Single substitutions in a nanobody directed at a bacterial toxin

The target is a bacterial toxin, with the sequence: MSDYRLIISPAARNDLKDIYQFGLRNWGASQSLRYLENLKERFWALTEQPLIGIERFELLPGMRSLPVESHIVFYQVRSKQIEIIRVLHGRQDPNRHIIK

The starting nanobody, numbered sequentially along its chain, is: QVQLQESGGGLVQAGGSLRLSCTYSGQSLSLYDAGWFRQAPGKERETVATIRFVSGIPQYADAVKGRFTISRDNAKDTVYLEMNSLKPEDTAVYYCASENVLQWLYGELNWGQGTQVTVSS

Structure prediction before any mutation:
Amino acid sequence: MSDYRLIISPAARNDLKDIYQFGLRNWGASQSLRYLENLKERFWALTEQPLIGIERFELLPGMRSLPVESHIVFYQVRSKQIEIIRVLHGRQDPNRHIIK
Amino acid sequence: QVQLQESGGGLVQAGGSLRLSCTYSGQSLSLYDAGWFRQAPGKERETVATIRFVSGIPQYADAVKGRFTISRDNAKDTVYLEMNSLKPEDTAVYYCASENVLQWLYGELNWGQGTQVTVSS
Repeated sequence: MSDYRLIISPAARNDLKDIYQFGLRNWGASQSLRYLENLKERFWALTEQPLIGIERFELLPGMRSLPVESHIVFYQVRSKQIEIIRVLHGRQDPNRHIIK
Repeated sequence: QVQLQESGGGLVQAGGSLRLSCTYSGQSLSLYDAGWFRQAPGKERETVATIRFVSGIPQYADAVKGRFTISRDNAKDTVYLEMNSLKPEDTAVYYCASENVLQWLYGELNWGQGTQVTVSS
């Protein structure tokens, strides 16, 4: 059983809302919900394997990234805590969306 | 809308056992993550146990690990909390709660009305 807590930052939560609304407009509710469920379960999987993502310490200390479907999940690993910082589309520039 | 109803609370002596049930109506439990929470007088509501519908993996607060077991029976739309080796500090109103992925995203939970558990020494 993992000791890591999962925290979703306000910015990441807004990213997820935008992802849902885009999917609703373009693919419909069923597919958008499945996409969100997949993202949510990948966040929980990070608490079991916190270090599986690529190190992105140039962006922020402890930052890692993990591709999930069409998006990249940016998260920080801290003492007993995983924080999802942003969920950005693969074509977005993380330097422009992550504030140092 | 989904409605939640708890049952099985009561008065029990320390070291005893209780089984709480939470029955869902209005929609199927199979699309909902579920959990049990508790609130003692003058304290904040705290998570006791959760179980996610996709994986079925339970998670427990440290204070109840090894003593409490959460389970789900999707055919009966019911979530259970088996409480063993009860202690006076387990005294609280116990609430079941659930969320689908949208409710999770928007920070909304479905709550039951609560059931009192009192553990006497």

All structures and effects here are computed, with a model's assessment of each predicted interface standing in for laboratory measurement.

The first variant changes Asp33 to Ile in CDR1 of the starting nanobody, which serves as the initial template, and its predicted affinity is far lower. Asp33 forms a salt bridge with target Lys40, whereas isoleucine offers the lysine's charged amine only hydrocarbon. The variant cannot be placed on the target with confidence, so loss of the charge pair is an inferred cause. Asp33 is kept.

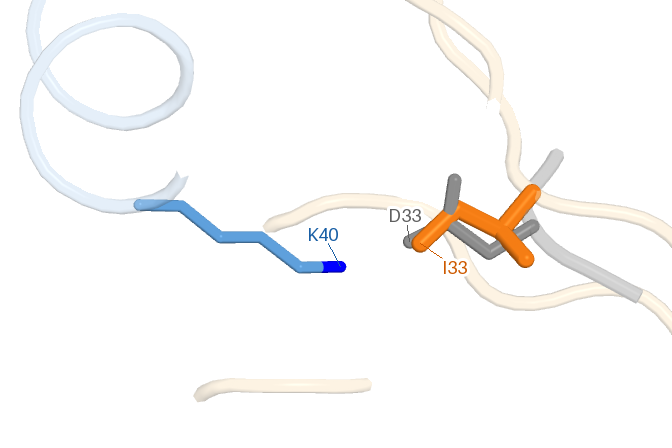
Asp33 to Ile beside target Lys40, with the old side chain in gray, the new one in orange and the target in blue. Only one of the repeated predictions is pictured each time, with dashes for its possible hydrogen bonds; a bond that most other predictions lack is treated as absent in the text.

Changing Glu99 to Asn in CDR3 leaves predicted affinity about the same. Both the glutamate and the neutral asparagine only graze target Lys40, which suggests that a negative charge at this position contributes little. The template is unchanged.

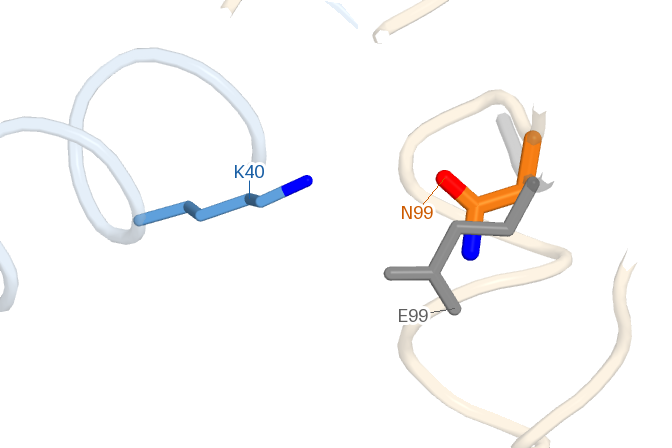
Glu99 to Asn, shown with target Lys40.

With Val101 to Leu, also in CDR3, the modelled interface neither improves nor deteriorates appreciably. Valine rests against target Leu36 and Glu37, and the longer leucine also reaches Leu33 and Lys40. Elsewhere, binder Val54 meets target Glu37, binder Trp104 meets target Leu36, and framework Lys65 forms a salt bridge with target Asp3. These added contacts bring no evident gain, and Val101 stays.

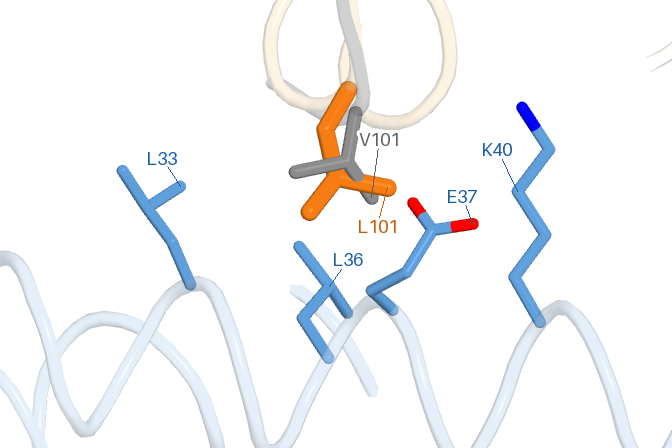
Val101 to Leu among target Leu33, Leu36, Glu37 and Lys40.

The variant carrying Leu102 to Phe in CDR3 is expected to be a much weaker binder. Leu102 makes hydrophobic contact with target Tyr20 and Leu33, but no reliable arrangement of the complex emerges with phenylalanine. Since both residues are nonpolar, the difficulty may lie in the size and rigidity of the ring. The substitution is dropped.

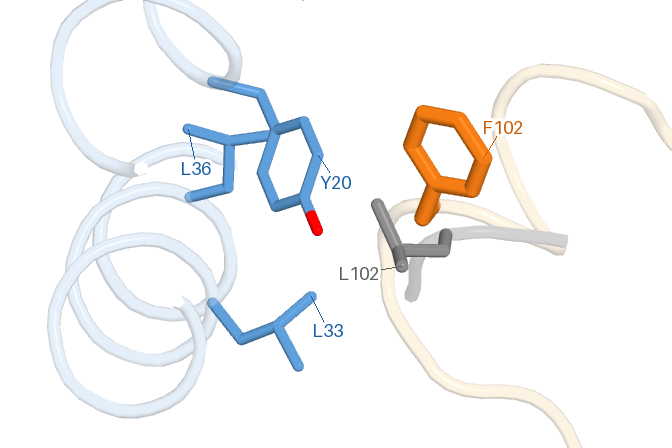
Leu102 to Phe near target Tyr20, Leu33 and Leu36.

Leu105 to Pro, further along CDR3, is expected to reduce affinity sharply. The leucine lies against target Leu16, Lys17 and Leu36, while its backbone hydrogen-bonds to target Arg13. Proline has less reach, lacks an amide hydrogen and restricts the backbone, so it could disturb both kinds of contact, although the variant's position is too uncertain to confirm this. Leu105 is retained.

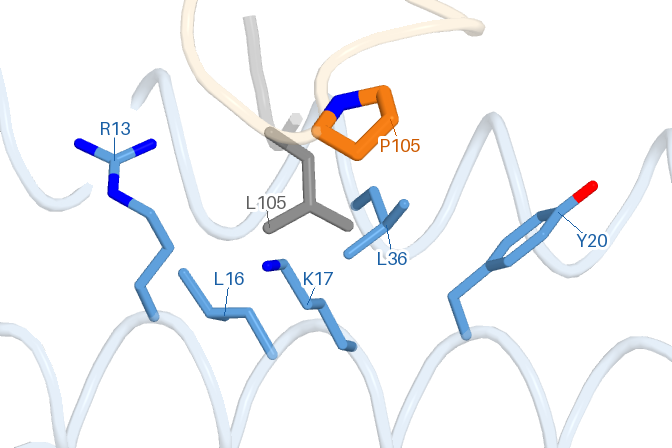
Leu105 to Pro, laid onto the template's pose, with target Arg13, Leu16, Lys17, Tyr20 and Leu36.

For Val54 to Arg in CDR2, predicted affinity is higher. Valine touches target Glu41, and arginine keeps that contact while extending to Glu37. A long, positively charged side chain plausibly suits this acidic stretch of helix better than a short nonpolar one, even though the model shows packing and no salt bridge. This variant becomes the template.

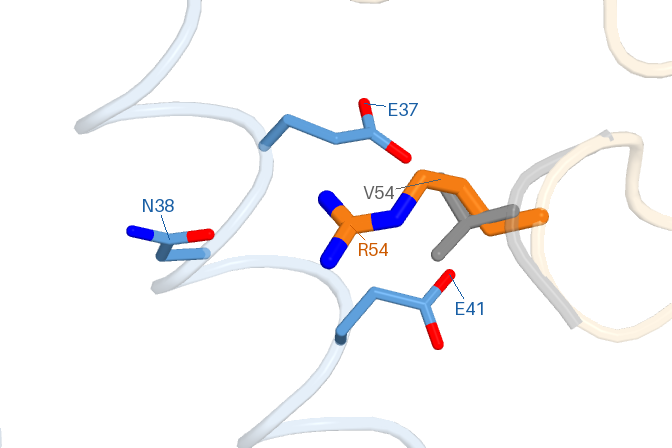
Val54 to Arg alongside target Glu37, Asn38 and Glu41.

At the neighboring CDR2 position, Phe53 to His improves the modelled interface. In the template, phenylalanine simply leans on target Glu37, whereas histidine forms a hydrogen bond with it. The benefit probably comes from giving the carboxylate a polar partner while keeping a flat ring. His53 is carried forward together with Arg54.

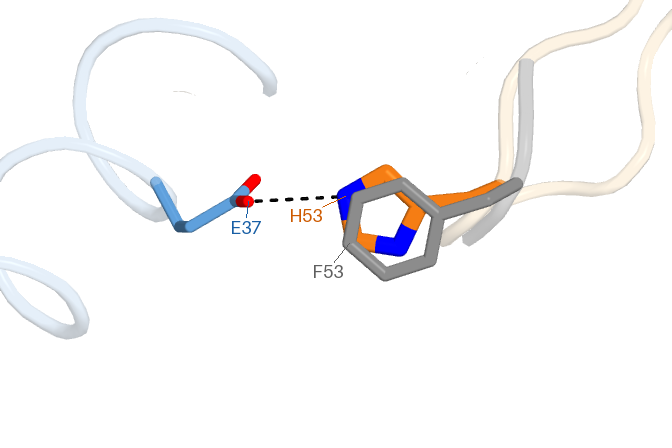
Phe53 to His, shown with target Glu37.

Gly107 to Gln in CDR3 is expected to have little effect on affinity. Glycine has no persistent contact with the target, and the added side chain reaches target Arg13. Any benefit may be offset by the cost of ordering a flexible side chain, and the template keeps Gly107.

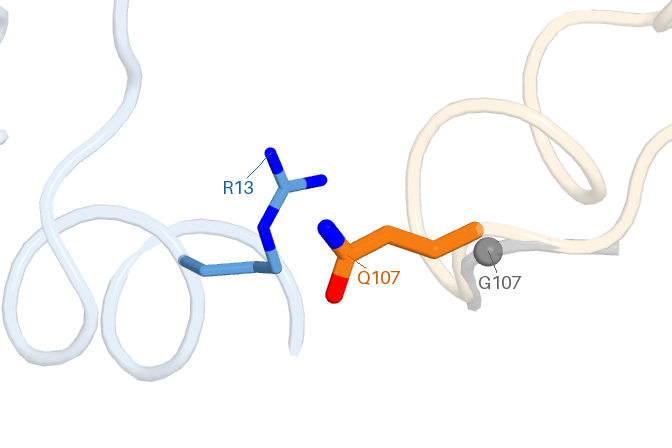
Gly107 to Gln next to target Arg13.

With Asp33 to Trp in CDR1, the modelled interface deteriorates severely. The bulky, uncharged indole cannot reproduce the aspartate's salt bridge to target Lys40, and the prediction settles on no dependable binding mode. As with isoleucine, the missing charge is a likely cause, here perhaps compounded by crowding. The variant is set aside.

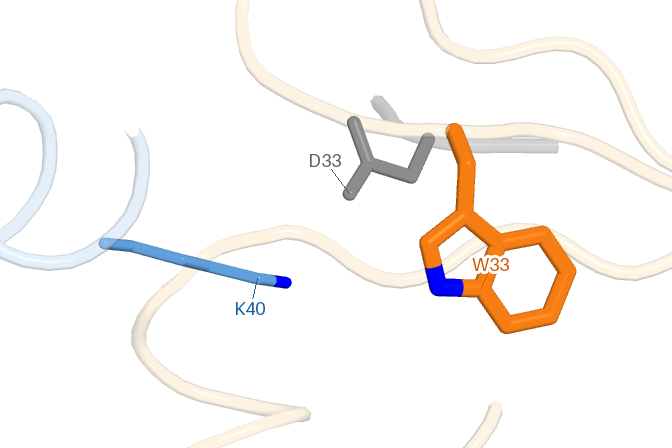
Asp33 to Trp, shown with target Lys40.

Asp33 to Pro, at the same site, gives a far lower predicted affinity. Proline gives up the salt bridge and makes no lasting contact with the target, whose Lys40 pairs with binder Glu99 instead. That alternative pairing evidently does not compensate, and proline may also distort CDR1. The template retains its aspartate.

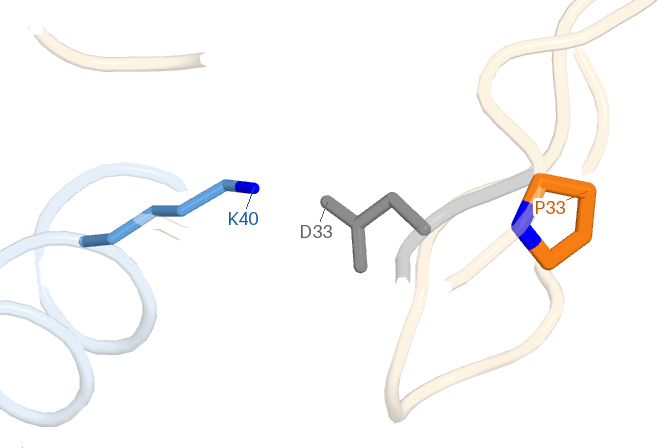
Asp33 to Pro, with target Lys40 drawn.

The CDR3 variant Leu102 to Ile is expected to bind about as well as the template. Isoleucine preserves the contacts with target Tyr20 and Leu33, and binder Leu105 now touches Tyr20 too. An aliphatic side chain of equal size appears to serve despite its different branching, but it is not adopted.

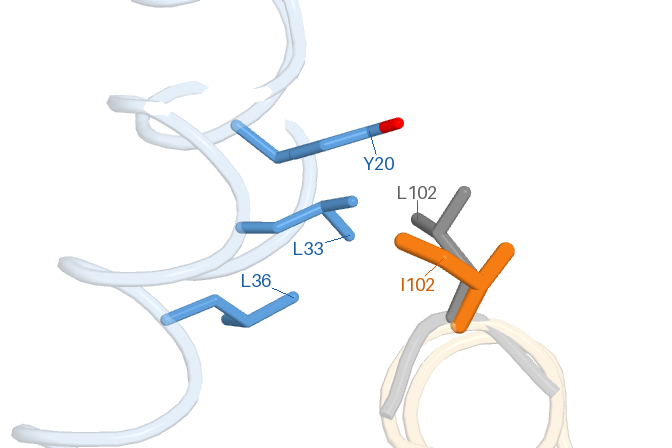
Leu102 to Ile near target Tyr20, Leu33 and Leu36.

Asp33 to Ile, now made in the template containing His53 and Arg54, is again expected to reduce affinity greatly. The salt bridge to target Lys40 disappears, isoleucine finds no stable partner on the target, and binder Leu105 loses contact with target Leu36. The CDR2 substitutions thus do not seem to relieve the dependence on Asp33, which stays.

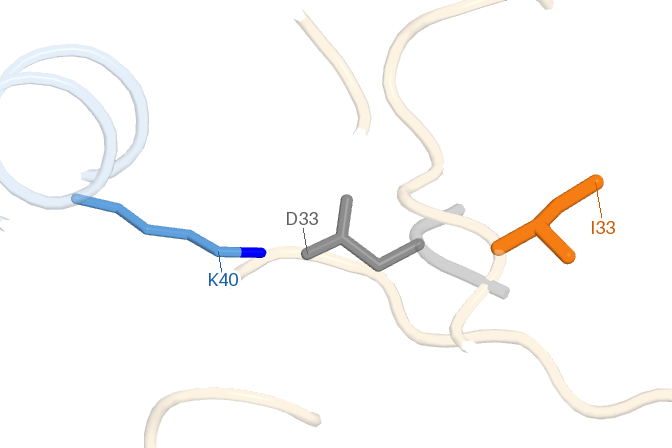
Asp33 to Ile in the later template, shown with target Lys40.

Changing Arg52 to Asp in CDR2 yields what is expected to be a much weaker binder. Arg52 lies against target Trp44 in the template, and in the starting design it also formed a salt bridge with target Glu41. The variant gives no trustworthy complex, but aspartate is probably too short to cover the indole and may be repelled by the nearby glutamate. Arg52 is kept.

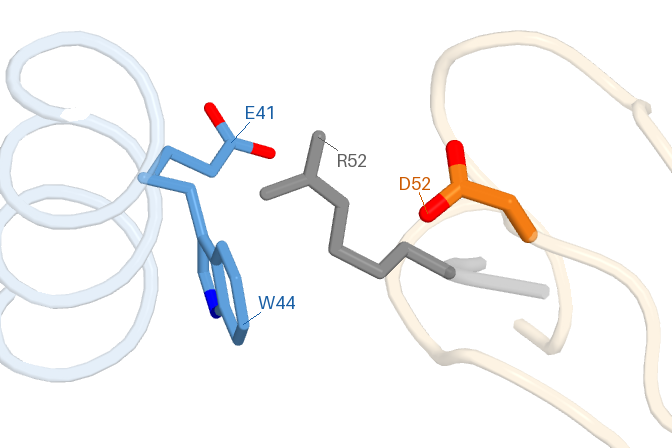
Arg52 to Asp beside target Glu41 and Trp44.

For Val101 to Phe in CDR3, predicted affinity is far lower. Valine fits against target Leu36 and Glu37, while the phenylalanine variant cannot be positioned reliably. Because leucine was tolerated here in the starting design, the site seems to have room for a somewhat larger aliphatic group but not for a rigid aromatic ring. The template keeps Val101.

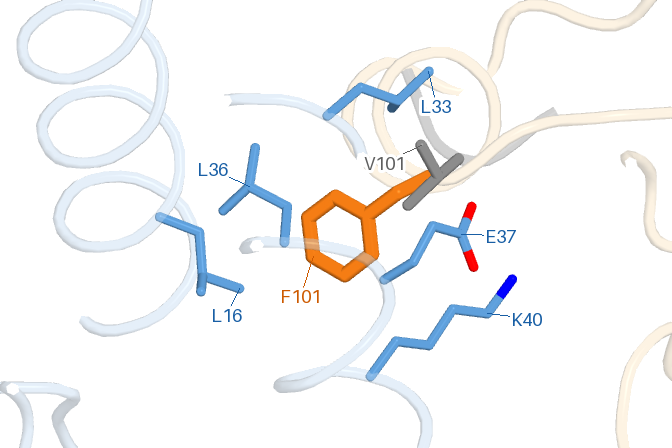
Val101 to Phe among target Leu16, Leu33, Leu36, Glu37 and Lys40.

Leu105 to Tyr in CDR3 causes the modelled interface to deteriorate greatly. Tyrosine keeps the leucine's backbone hydrogen bond to target Arg13 and its contacts with Leu16 and Leu36. It leaves target Lys17, however, reaching Ile8 and Phe43 and hydrogen-bonding to the backbone of Leu36 and Lys40. Binder Trp104 loses its backbone hydrogen bond to target Arg13 and its contact with Leu16, and picks up target Leu6 and Trp44, while binder Val101 gains target Lys40. The tyrosine appears to intrude on the site that Trp104 occupies, and displacing that neighbor may cost more than the new contacts return. Leu105 remains.

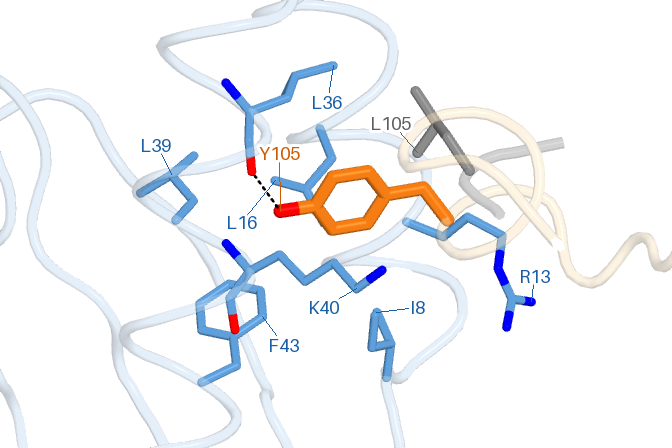
Leu105 to Tyr with target Ile8, Arg13, Leu16, Leu36, Leu39, Lys40 and Phe43.

After Glu99 to Asp in CDR3, predicted affinity is essentially unchanged. The shorter acid loses the glutamate's marginal contact with target Lys40. Together with the asparagine variant, this suggests that position 99 is peripheral while Asp33 engages the lysine. Glu99 is left in place.

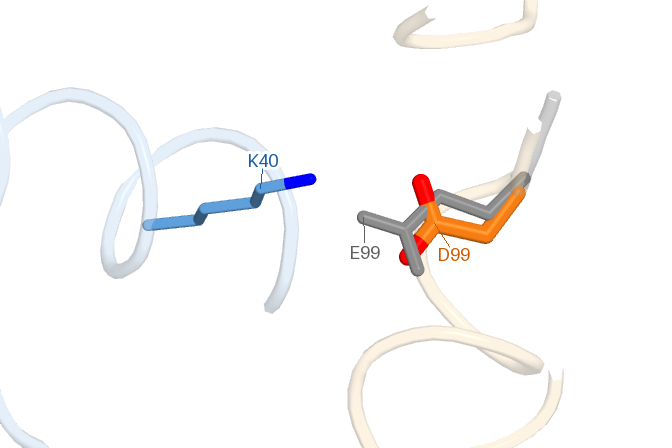
Glu99 to Asp, shown with target Lys40.

Leu102 to Val, in the same loop, is expected neither to enhance nor to reduce affinity noticeably. The smaller valine still meets target Tyr20 but no longer reaches Leu33, and binder Leu105 gains a contact with Tyr20. The Leu33 contact may therefore be dispensable, or offset by this adjustment. The template is unchanged.

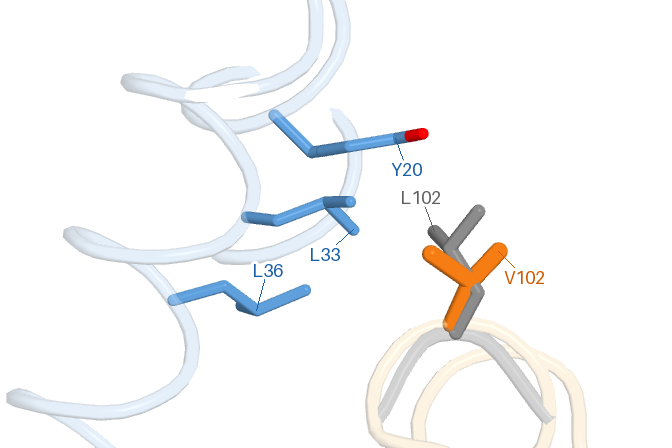
Leu102 to Val near target Tyr20, Leu33 and Leu36.

The variant with Pro58 to Thr in CDR2 is expected to be a stronger binder. Neither residue touches the target consistently, but the flanking positions gain contacts. Binder Ile57 settles against target Trp44 and Glu48, and binder Gln59 hydrogen-bonds to the backbone of target Tyr4. The effect is presumably indirect, with removal of the proline ring letting this segment adjust to the target surface. Thr58 joins the template.

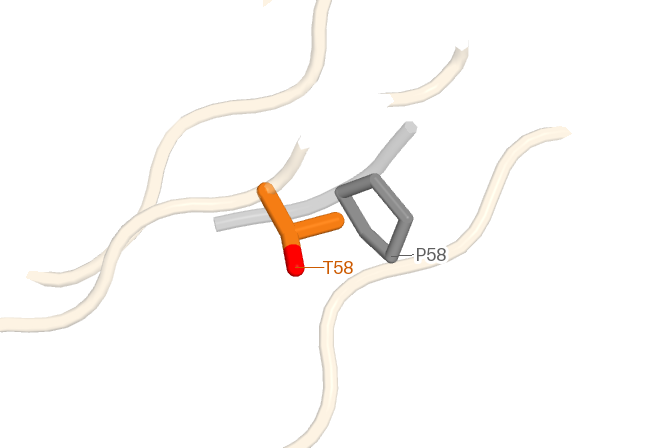
Pro58 to Thr, with no target residue close enough to be drawn.

The best design overall combines Phe53 to His, Val54 to Arg and Pro58 to Thr. Its predicted affinity is far higher than that of the starting nanobody, and its interface is modelled with confidence. Its sequence is: QVQLQESGGGLVQAGGSLRLSCTYSGQSLSLYDAGWFRQAPGKERETVATIRHRSGITQYADAVKGRFTISRDNAKDTVYLEMNSLKPEDTAVYYCASENVLQWLYGELNWGQGTQVTVSS

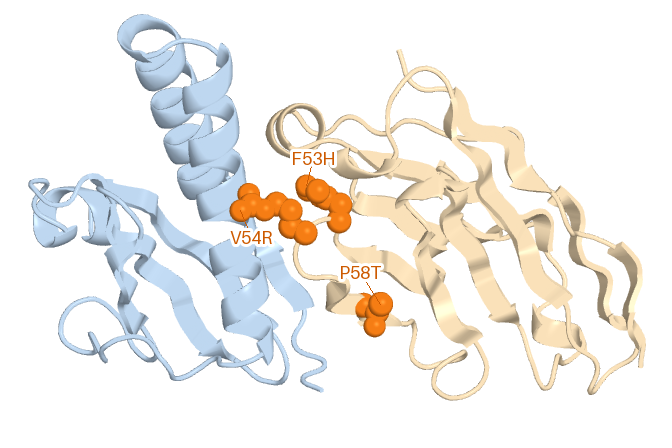
The final complex, with the target in pale blue, the binder in pale orange and the substituted side chains His53, Arg54 and Thr58 as orange spheres.

The predictions favor a binder that covers the target's hydrophobic helical surface with CDR3 and supplies an aspartate at position 33 to pair with target Lys40. In the final model, binder Trp104 lies against target Ile8, Leu16, Leu36, Lys40 and Phe43, and binder Leu105 against target Leu16, Lys17, Tyr20 and Leu36, with both making backbone hydrogen bonds to Arg13. Binder Tyr106 adds contacts with target Lys17 and Gln21, although neither it nor Trp104 was varied. Positions 101 and 102 suit small or medium aliphatic side chains, while positions 99 and 107 are indifferent to the substitutions tried.

In CDR2, the predictions favor Arg52 against target Trp44, and hydrogen-bonding or basic residues facing the acidic helix. Binder His53 bonds to target Glu37, and binder Arg54 ends up resting on Glu37 and hydrogen-bonding to target Asn38. Threonine is preferred to proline at position 58, apparently because it helps Ile57 and Gln59 engage. The changes to avoid are replacing Asp33 with a nonpolar residue, reversing the charge at position 52, placing proline at 105, and introducing aromatic rings at 101, 102 or 105. Additional contacts alone do not ensure higher predicted affinity, particularly when they come at the expense of existing ones.